Target, a DUF2949 domain-containing protein from Cyanobacteriota (possibly a single domain of it): MKIFPNTRLLKFLRDELAVPEKSIASALQQSDQDTSLFPIVLWQDGLISLEQLDQIFDLLASTYGAGNRAQF

Starting antibody Fv: VH: EVQLVQSGPELKKPGASVKVSCKASGYTFTNYMMNWVRQAPGQGLEWMGWIRTSTGKPTYADDFKGRFVFSLDTSVSTAYLQISSLKAEDTAVYYCERGIVYGNWGQGTLVTVSS VL: DIQVTQSPSSLSASVGDRVTITCITSTDIRILLNWYQQKPGKVPKLLISGASHLRPGVPSRFSGSGSGTDFTLTISSLQPEDVATYYCLQFYKKPGTFGQGTKVEIK

The two are predicted to dock like this:
Amino acid sequence: MKIFPNTRLLKFLRDELAVPEKSIASALQQSDQDTSLFPIVLWQDGLISLEQLDQIFDLLASTYGAGNRAQF
Amino acid sequence: EVQLVQSGPELKKPGASVKVSCKASGYTFTNYMMNWVRQAPGQGLEWMGWIRTSTGKPTYADDFKGRFVFSLDTSVSTAYLQISSLKAEDTAVYYCERGIVYGNWGQGTLVTVSS
Amino acid sequence: DIQVTQSPSSLSASVGDRVTITCITSTDIRILLNWYQQKPGKVPKLLISGASHLRPGVPSRFSGSGSGTDFTLTISSLQPEDVATYYCLQFYKKPGTFGQGTKVEIK
């Protein structure tokens, strides 16, 4: 599953968590834009905390809690 | 090309110390954490912990708090594992791994502790 | 500490069989689980990252699924070169915990 530009997740990272745009772009590339892997890359690279990773997983679950994955 | 080259095998007596090196090349060393994994002969894999290469901050699994120390020399893109007060049960192959989701492993370093 | 129970400890199957290996964790770890393959005398190889992401160069007969506490590695059609020990790794709140491994053999 791939993350597309202008997704709710990308806006959350930029606007709520203040993750630098360069760091987001680098992590997207390193994760092959995969929705599952991208947040883990952010965390392992020290760009977000484990607590923020949990917030991201909660965001993804609430967005797609009806069962189907789509990009944000 | 990402490479992790570890130091050669070590034969030690109980009570001695050892320092295993893991030299990285082919990437920006400080952008990725370094993980350490142990495997005793004939046994499964055991996660020891990691070190954040950007800060030098280690995190250890509970069984590895104490005699095991992770460190870095960023000027030569090298991570180190030091084991003090060696015991026979420290006999194992020690691996370094870049990050946790990338799959780049060192070749392993056999440390043998015997009388 | 998070406990990881991997099953089975060993299995023997024929070439072409579908093989499943499971890991169950004592607490919700989201998707922070990897699968590794280790052939005798070799370094471990990462097959699946983040529960389901197939690593580049890994044959498409390998797949991972699950989230929360229940995770599965599947080999859709077992091949002779798949003889190895397989490990899961959770890496959620502590550096990580490997499962005890599953030895896969051809009968």

The site was a largely helical surface, with hydrophobic Leu37, Ile40, Trp43, Leu50, Leu53 and Phe57, polar Gln30 and Gln44, and acidic Asp34, Asp45, Asp54 and Asp58. The heavy chain gathered around Gln44, while the light chain covered Ile40 and the stretch from Leu50 to Asp58. Binder residues carry H: (heavy) or L: (light), and target residues have no prefix. Numbering is sequential along each chain and follows no antibody scheme. All structures were computer models, and the effects on binding were predicted from them, not measured.

Trial 1 made H:p.Asn31Asp in CDR-H1, which was predicted to leave binding about the same. Asparagine and aspartate alike only grazed Asp45, so the added charge probably sat too far out to matter. The starting design remained the running best.

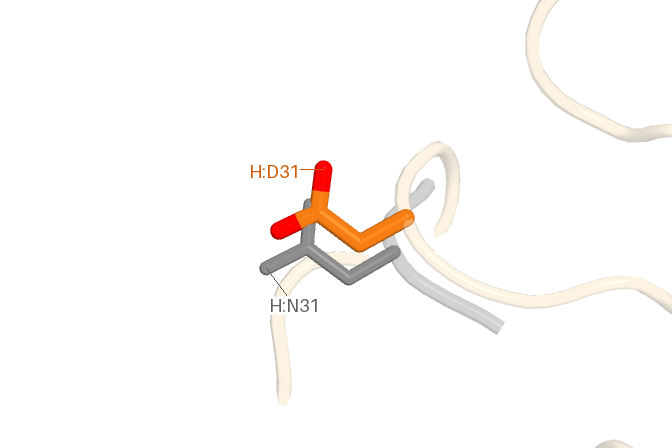
H:p.Asn31Asp, with the old side chain gray and the new one orange; target residues are blue in close-ups, though none is near enough to appear here. Here and below, any dashes link polar atoms that lie close in one sampled model; the text counts only contacts that most of the models share.

Trial 2 introduced L:p.Arg30Asn in CDR-L1, and the variant was predicted to bind far worse. The arginine had formed salt bridges with Asp54 and Asp58 and lain against Phe57. The variant could not be placed reliably on the target, but a short, neutral side chain would presumably lack the reach and charge to serve this acidic patch.

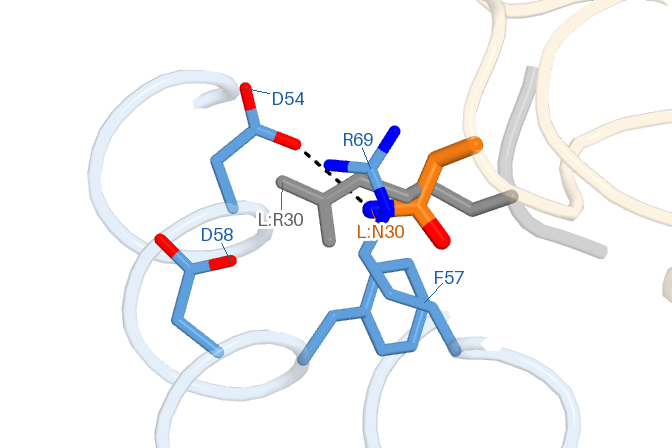
L:p.Arg30Asn with target Asp54, Phe57, Asp58 and Arg69.

In trial 3, L:p.Arg30Ile was predicted to be very harmful. Again no dependable binding arrangement emerged. Isoleucine could in principle pack against Phe57 but cannot pair with the aspartates, which suggested that hydrophobic bulk was no substitute for a long, positive side chain. L:Arg30 stayed.

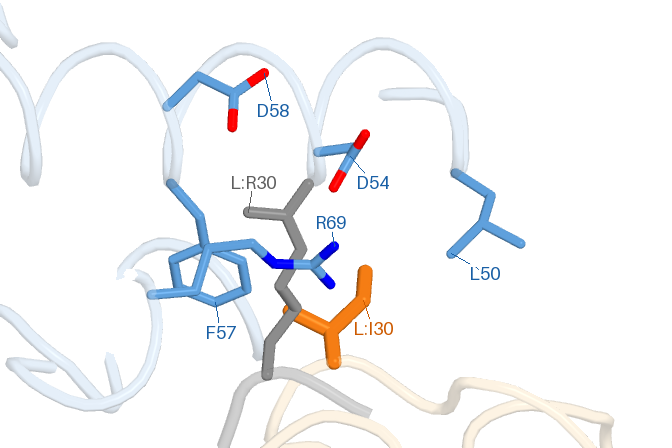
L:p.Arg30Ile with target Leu50, Asp54, Phe57, Asp58 and Arg69.

Trial 4 combined H:p.Ile100Val in CDR-H3 with L:p.Ile31Pro in CDR-L1, a pair predicted to be harmless but no help. Valine kept the backbone hydrogen bond to Gln44 but stopped packing against it. Proline held on to Ser36 and Phe57 and let go of Ile40. Elsewhere, L:Lys93 gained a salt bridge with Asp54, while L:Leu32 lost Leu53 and L:Tyr92 lost Leu50. Gains and losses may have cancelled, and neither change was kept.

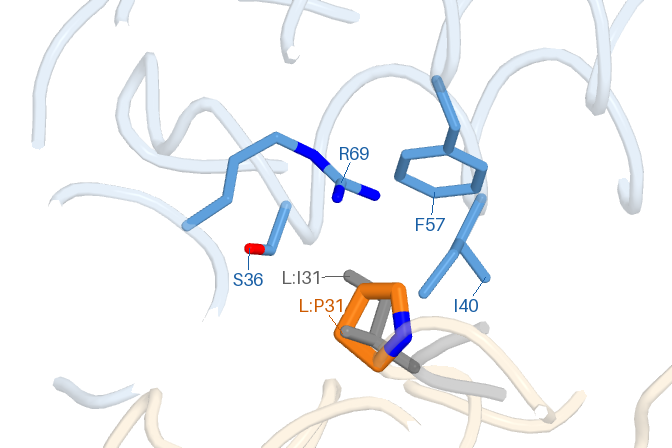
L:p.Ile31Pro with target Ser36, Ile40, Phe57 and Arg69.

Trial 5 made H:p.Tyr32His in CDR-H1, and this design was predicted to bind better. Tyrosine had only skimmed Gln30 and Asp45, whereas histidine formed a hydrogen bond to Asp45. H:Ile100 also came to rest against Trp43. The smaller ring probably put a donor where the carboxylate could reach it. This became the running best.

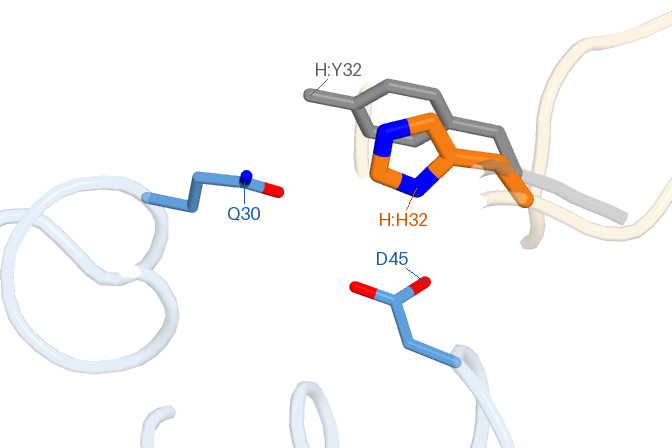
H:p.Tyr32His with target Gln30 and Asp45.

Trial 6, L:p.Tyr92Ala in CDR-L3, was predicted to be harmful. Tyrosine had packed against Leu50 and Asp54 and hydrogen-bonded to the latter. Alanine retained only a faint contact with Leu50, apparently being too short to span the gap, and had no polar group to offer. The change was dropped.

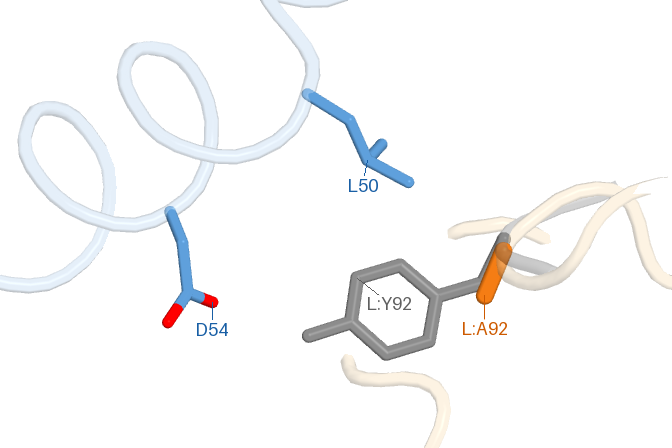
L:p.Tyr92Ala with target Leu50 and Asp54.

Trial 7 reversed a charge in CDR-H2 with H:p.Lys57Glu, and predicted binding hardly moved. Neither side chain made lasting contact with the target, which probably explained the indifference. The running best kept its lysine.

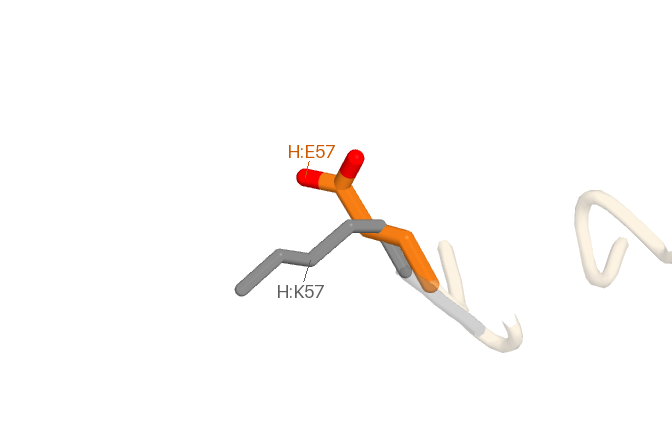
H:p.Lys57Glu, with no target residue close enough to be drawn.

In trial 8, L:p.His53Asn in CDR-L2 was predicted to be neutral. In the running best, histidine hydrogen-bonded to Asp34 and packed against Asp34 and Leu37. Asparagine preserved the hydrogen bond without the packing, suggesting that the ring itself contributed little. The change was not adopted.

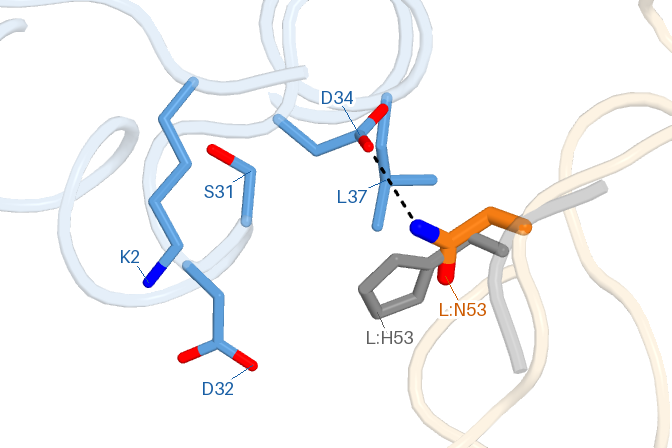
L:p.His53Asn with target Lys2, Ser31, Asp32, Asp34 and Leu37.

Trial 9 placed H:p.Gly99Arg in CDR-H3, giving a design predicted to bind far worse. Glycine had only brushed Gln44. Arginine packed against Gln30, hydrogen-bonded to it and formed a salt bridge with Asp45, while H:Val101 gained Gln44 and H:Tyr102 bonded to the Gln30 backbone. However, H:Ile100 lost its Trp43 packing and its backbone hydrogen bond to Gln44, and H:Val101 left Leu37. Making room for arginine seemed to unseat the loop at a cost the new contacts could not repay, and glycine stayed.

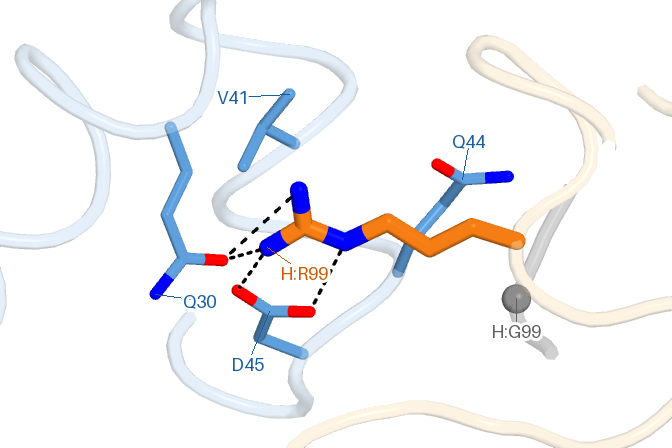
H:p.Gly99Arg with target Gln30, Val41, Gln44 and Asp45.

Trial 10 paired L:p.Leu32Met in CDR-L1 with the framework change L:p.Ser49Ile, and together they were predicted to be harmful. Methionine kept leucine's contacts with Ile40, Leu53 and Phe57 and added Trp43. Isoleucine packed against Leu37, which serine had scarcely reached. H:Met33 gained Trp43 and H:Val101 gained Gln44, although L:Ile31 lost Ile40. These contacts did not explain the decline, and neither change could be blamed alone. Both were discarded.

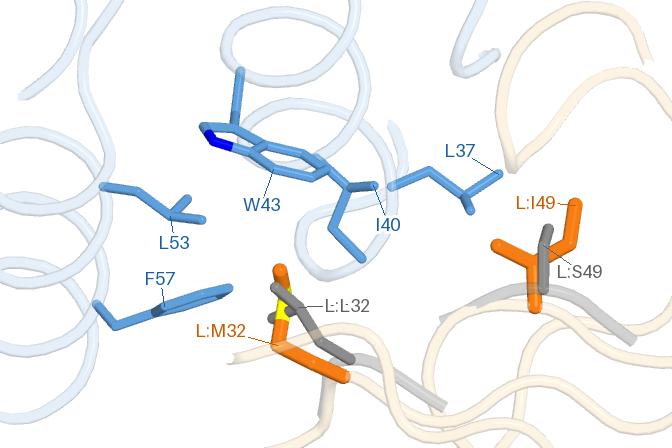
L:p.Leu32Met and L:p.Ser49Ile with target Leu37, Ile40, Trp43, Leu53 and Phe57.

With L:p.Ile31Asp in CDR-L1, the design in trial 11 was predicted to bind worse. Isoleucine had nestled against Ser36, Ile40 and Phe57, all of which aspartate met only marginally. A carboxylate is costly to bury on a mostly hydrophobic surface, and the tolerance of proline within trial 4 also fitted a preference for nonpolar residues here. Isoleucine was retained.

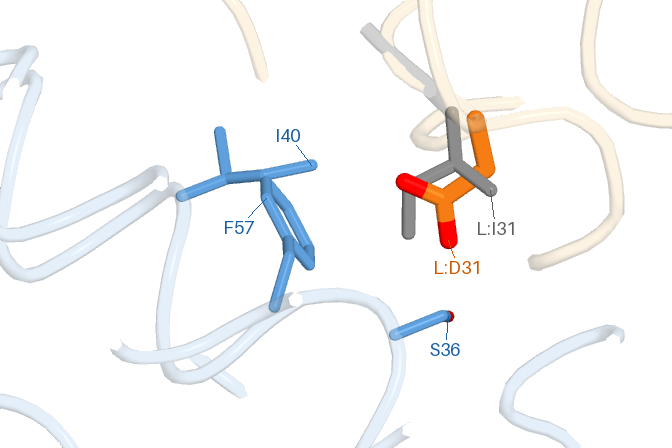
L:p.Ile31Asp with target Ser36, Ile40 and Phe57.

Trial 12 joined H:p.Asn31Asp in CDR-H1 to H:p.Ile100Phe in CDR-H3, and the combination was predicted to be helpful. H:Asp31 stayed at the fringe of Asp45. Phenylalanine kept isoleucine's packing against Trp43 and backbone hydrogen bond to Gln44, and L:Leu32 gained contact with Trp43. Because the aspartate alone had been neutral in trial 1, albeit on an earlier design, phenylalanine was the likelier contributor, perhaps through a broader aromatic fit against the tryptophan. Both changes entered the running best.

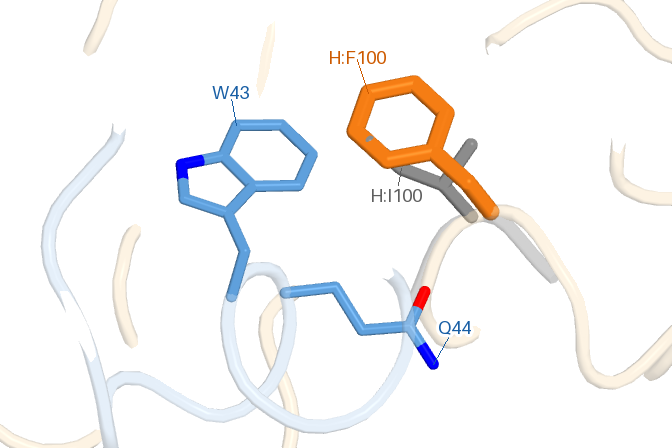
H:p.Ile100Phe with target Trp43 and Gln44.

Trial 13 tested H:p.Met33Thr in CDR-H1, with no appreciable effect on predicted binding. Methionine had leaned on Gln44, whereas the shorter threonine made only glancing contact with Gln44 and Asp45. That packing therefore appeared dispensable, though the running best kept methionine.

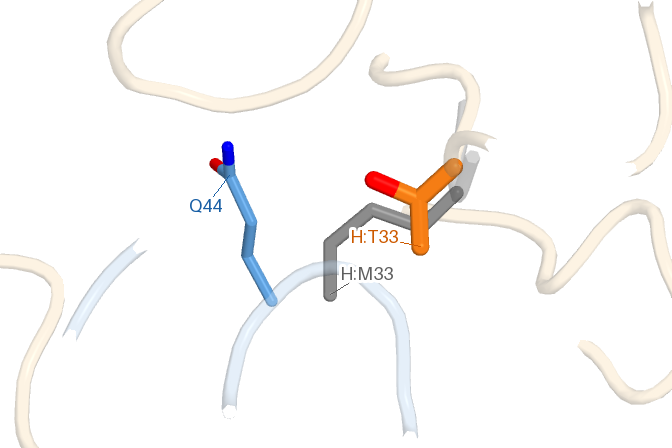
H:p.Met33Thr with target Gln44.

In trial 14, L:p.Arg55Ser in CDR-L2 was predicted to be harmless, without being an improvement. Arginine had lain just within reach of Leu37, and serine made no persistent contact. Unlike L:Arg30, this arginine had no acidic partner on the target, so there was probably little to lose. The change was not carried forward.

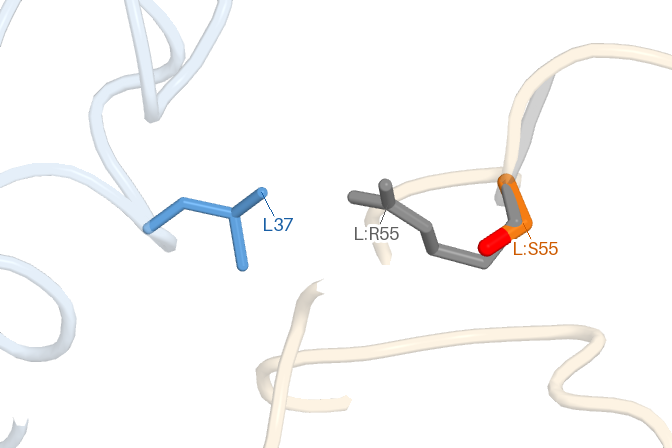
L:p.Arg55Ser with target Leu37.

Trial 15 made H:p.Tyr102Trp in CDR-H3, and the result was predicted to bind worse. In the running best, tyrosine packed against Gln30, Gln44 and Asp45 and hydrogen-bonded to Gln44 and Asp45. Tryptophan lay against Gln30 and Val41 without those bonds. H:Val101 gained Ile40 but lost a backbone hydrogen bond to Gln44, L:His53 gained a hydrogen bond to Asp34, and L:Leu32 lost Trp43. This polar corner seemed to suit tyrosine's hydroxyl and smaller ring, and tyrosine stayed.

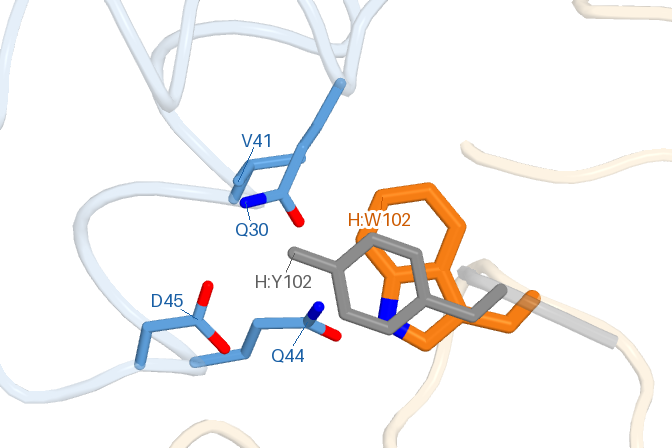
H:p.Tyr102Trp with target Gln30, Val41, Gln44 and Asp45.

Trial 16 introduced L:p.Tyr92Arg in CDR-L3, and better binding was predicted. Arginine preserved the packing against Leu50 and replaced tyrosine's contacts with Asp54 by a salt bridge. Nearby, L:Arg30 and L:Ile31 gained packing against the target's terminal Phe72, and L:Arg30 hydrogen-bonded to its backbone. Arginine plausibly supplied the reach that alanine had lacked, plus a charge matched to the acidic surface. The design became the running best.

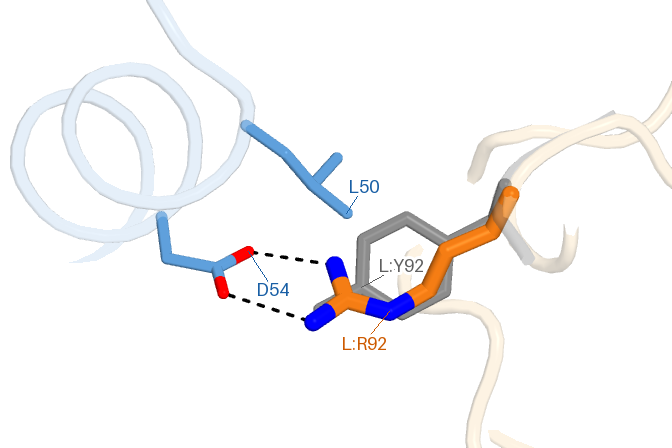
L:p.Tyr92Arg with target Leu50 and Asp54.

Trial 17 combined H:p.Arg52Ser in CDR-H2 with L:p.Gly50Leu in CDR-L2, and the variant was predicted to bind far worse. H:Arg52 had hydrogen-bonded to the Gln44 backbone, and L:Gly50 had lightly touched Ser36, Leu37 and Ile40. The new complex was too uncertain for its contacts to be read. Loss of the hydrogen bond, crowding by leucine, or both could have been responsible. Neither change was kept.

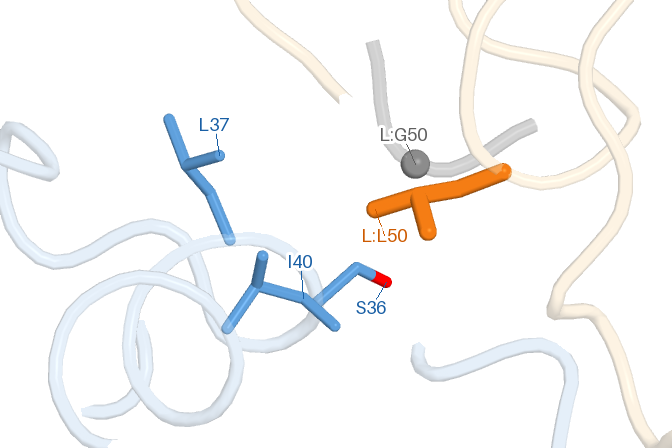
L:p.Gly50Leu with target Ser36, Leu37 and Ile40.

In trial 18, L:p.Ser52Glu in CDR-L2 was predicted to be harmful. Serine had grazed Ser36, while glutamate found no stable partner. H:Val101 lost Leu37, although H:Trp50 gained packing against Trp43 and H:Arg52 bonded to that residue's backbone. Extra negative charge near an acidic target may have been unfavorable, but the contacts gave no clear explanation. Serine was retained.

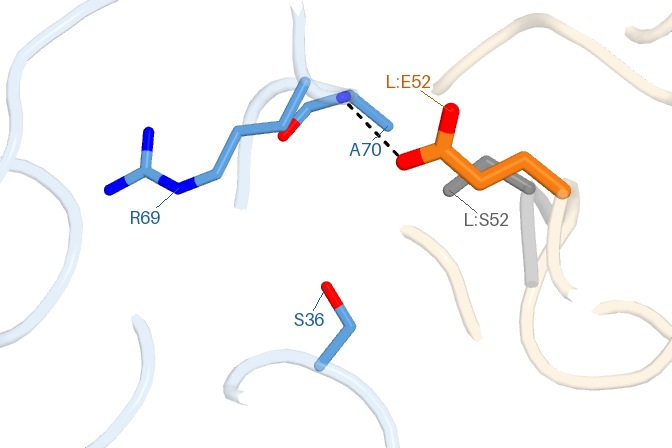
L:p.Ser52Glu with target Ser36, Arg69 and Ala70.

The best design overall came from trial 16 and carried H:p.Asn31Asp, H:p.Tyr32His, H:p.Ile100Phe and L:p.Tyr92Arg. It was predicted to bind far better than the start, and its interface was modelled with confidence.

Final design: VH: EVQLVQSGPELKKPGASVKVSCKASGYTFTDHMMNWVRQAPGQGLEWMGWIRTSTGKPTYADDFKGRFVFSLDTSVSTAYLQISSLKAEDTAVYYCERGFVYGNWGQGTLVTVSS VL: DIQVTQSPSSLSASVGDRVTITCITSTDIRILLNWYQQKPGKVPKLLISGASHLRPGVPSRFSGSGSGTDFTLTISSLQPEDVATYYCLQFRKKPGTFGQGTKVEIK

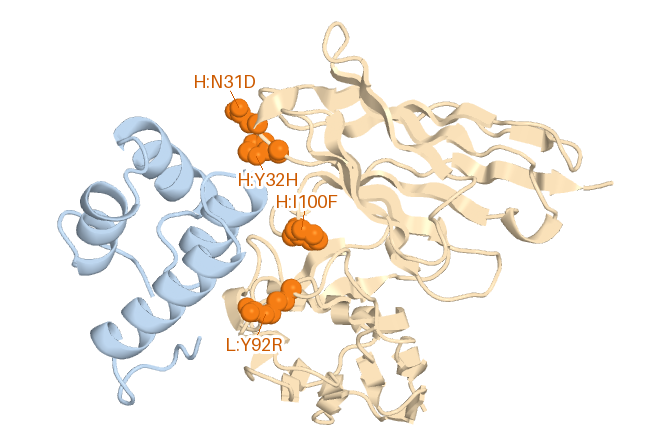
The whole final complex, with the target pale blue, the binder pale orange and the side chains that differ from the start as orange spheres.

Taken together, the predictions favored long, positive side chains facing the acidic helix, with L:Arg30 at Asp54 and Asp58 and L:Arg92 at Asp54. Over the hydrophobic patch of Leu37, Ile40, Trp43, Leu53 and Phe57, they favored nonpolar cover, supplied by L:Ile31, L:Leu32, L:Phe91, H:Val101 and, probably best as an aromatic residue, H:Phe100. Around Gln44 and Asp45 they favored well-placed hydrogen bonds, from H:His32, H:Tyr102, the backbone of H:Phe100 and possibly H:Arg52. Positions H:31, H:33, H:57, L:53 and L:55 tolerated the substitutions tried.

The predictions argued against replacing L:Arg30, trimming L:92 to alanine, putting acidic residues at L:31 or L:52, and fitting arginine at H:99 or tryptophan at H:102. They also disfavored L:p.Leu32Met with L:p.Ser49Ile, and H:p.Arg52Ser with L:p.Gly50Leu, though these were tested only as pairs. Added contacts did not by themselves mean better predicted binding, and the favored designs kept CDR-H3 seated against Leu37, Trp43 and Gln44.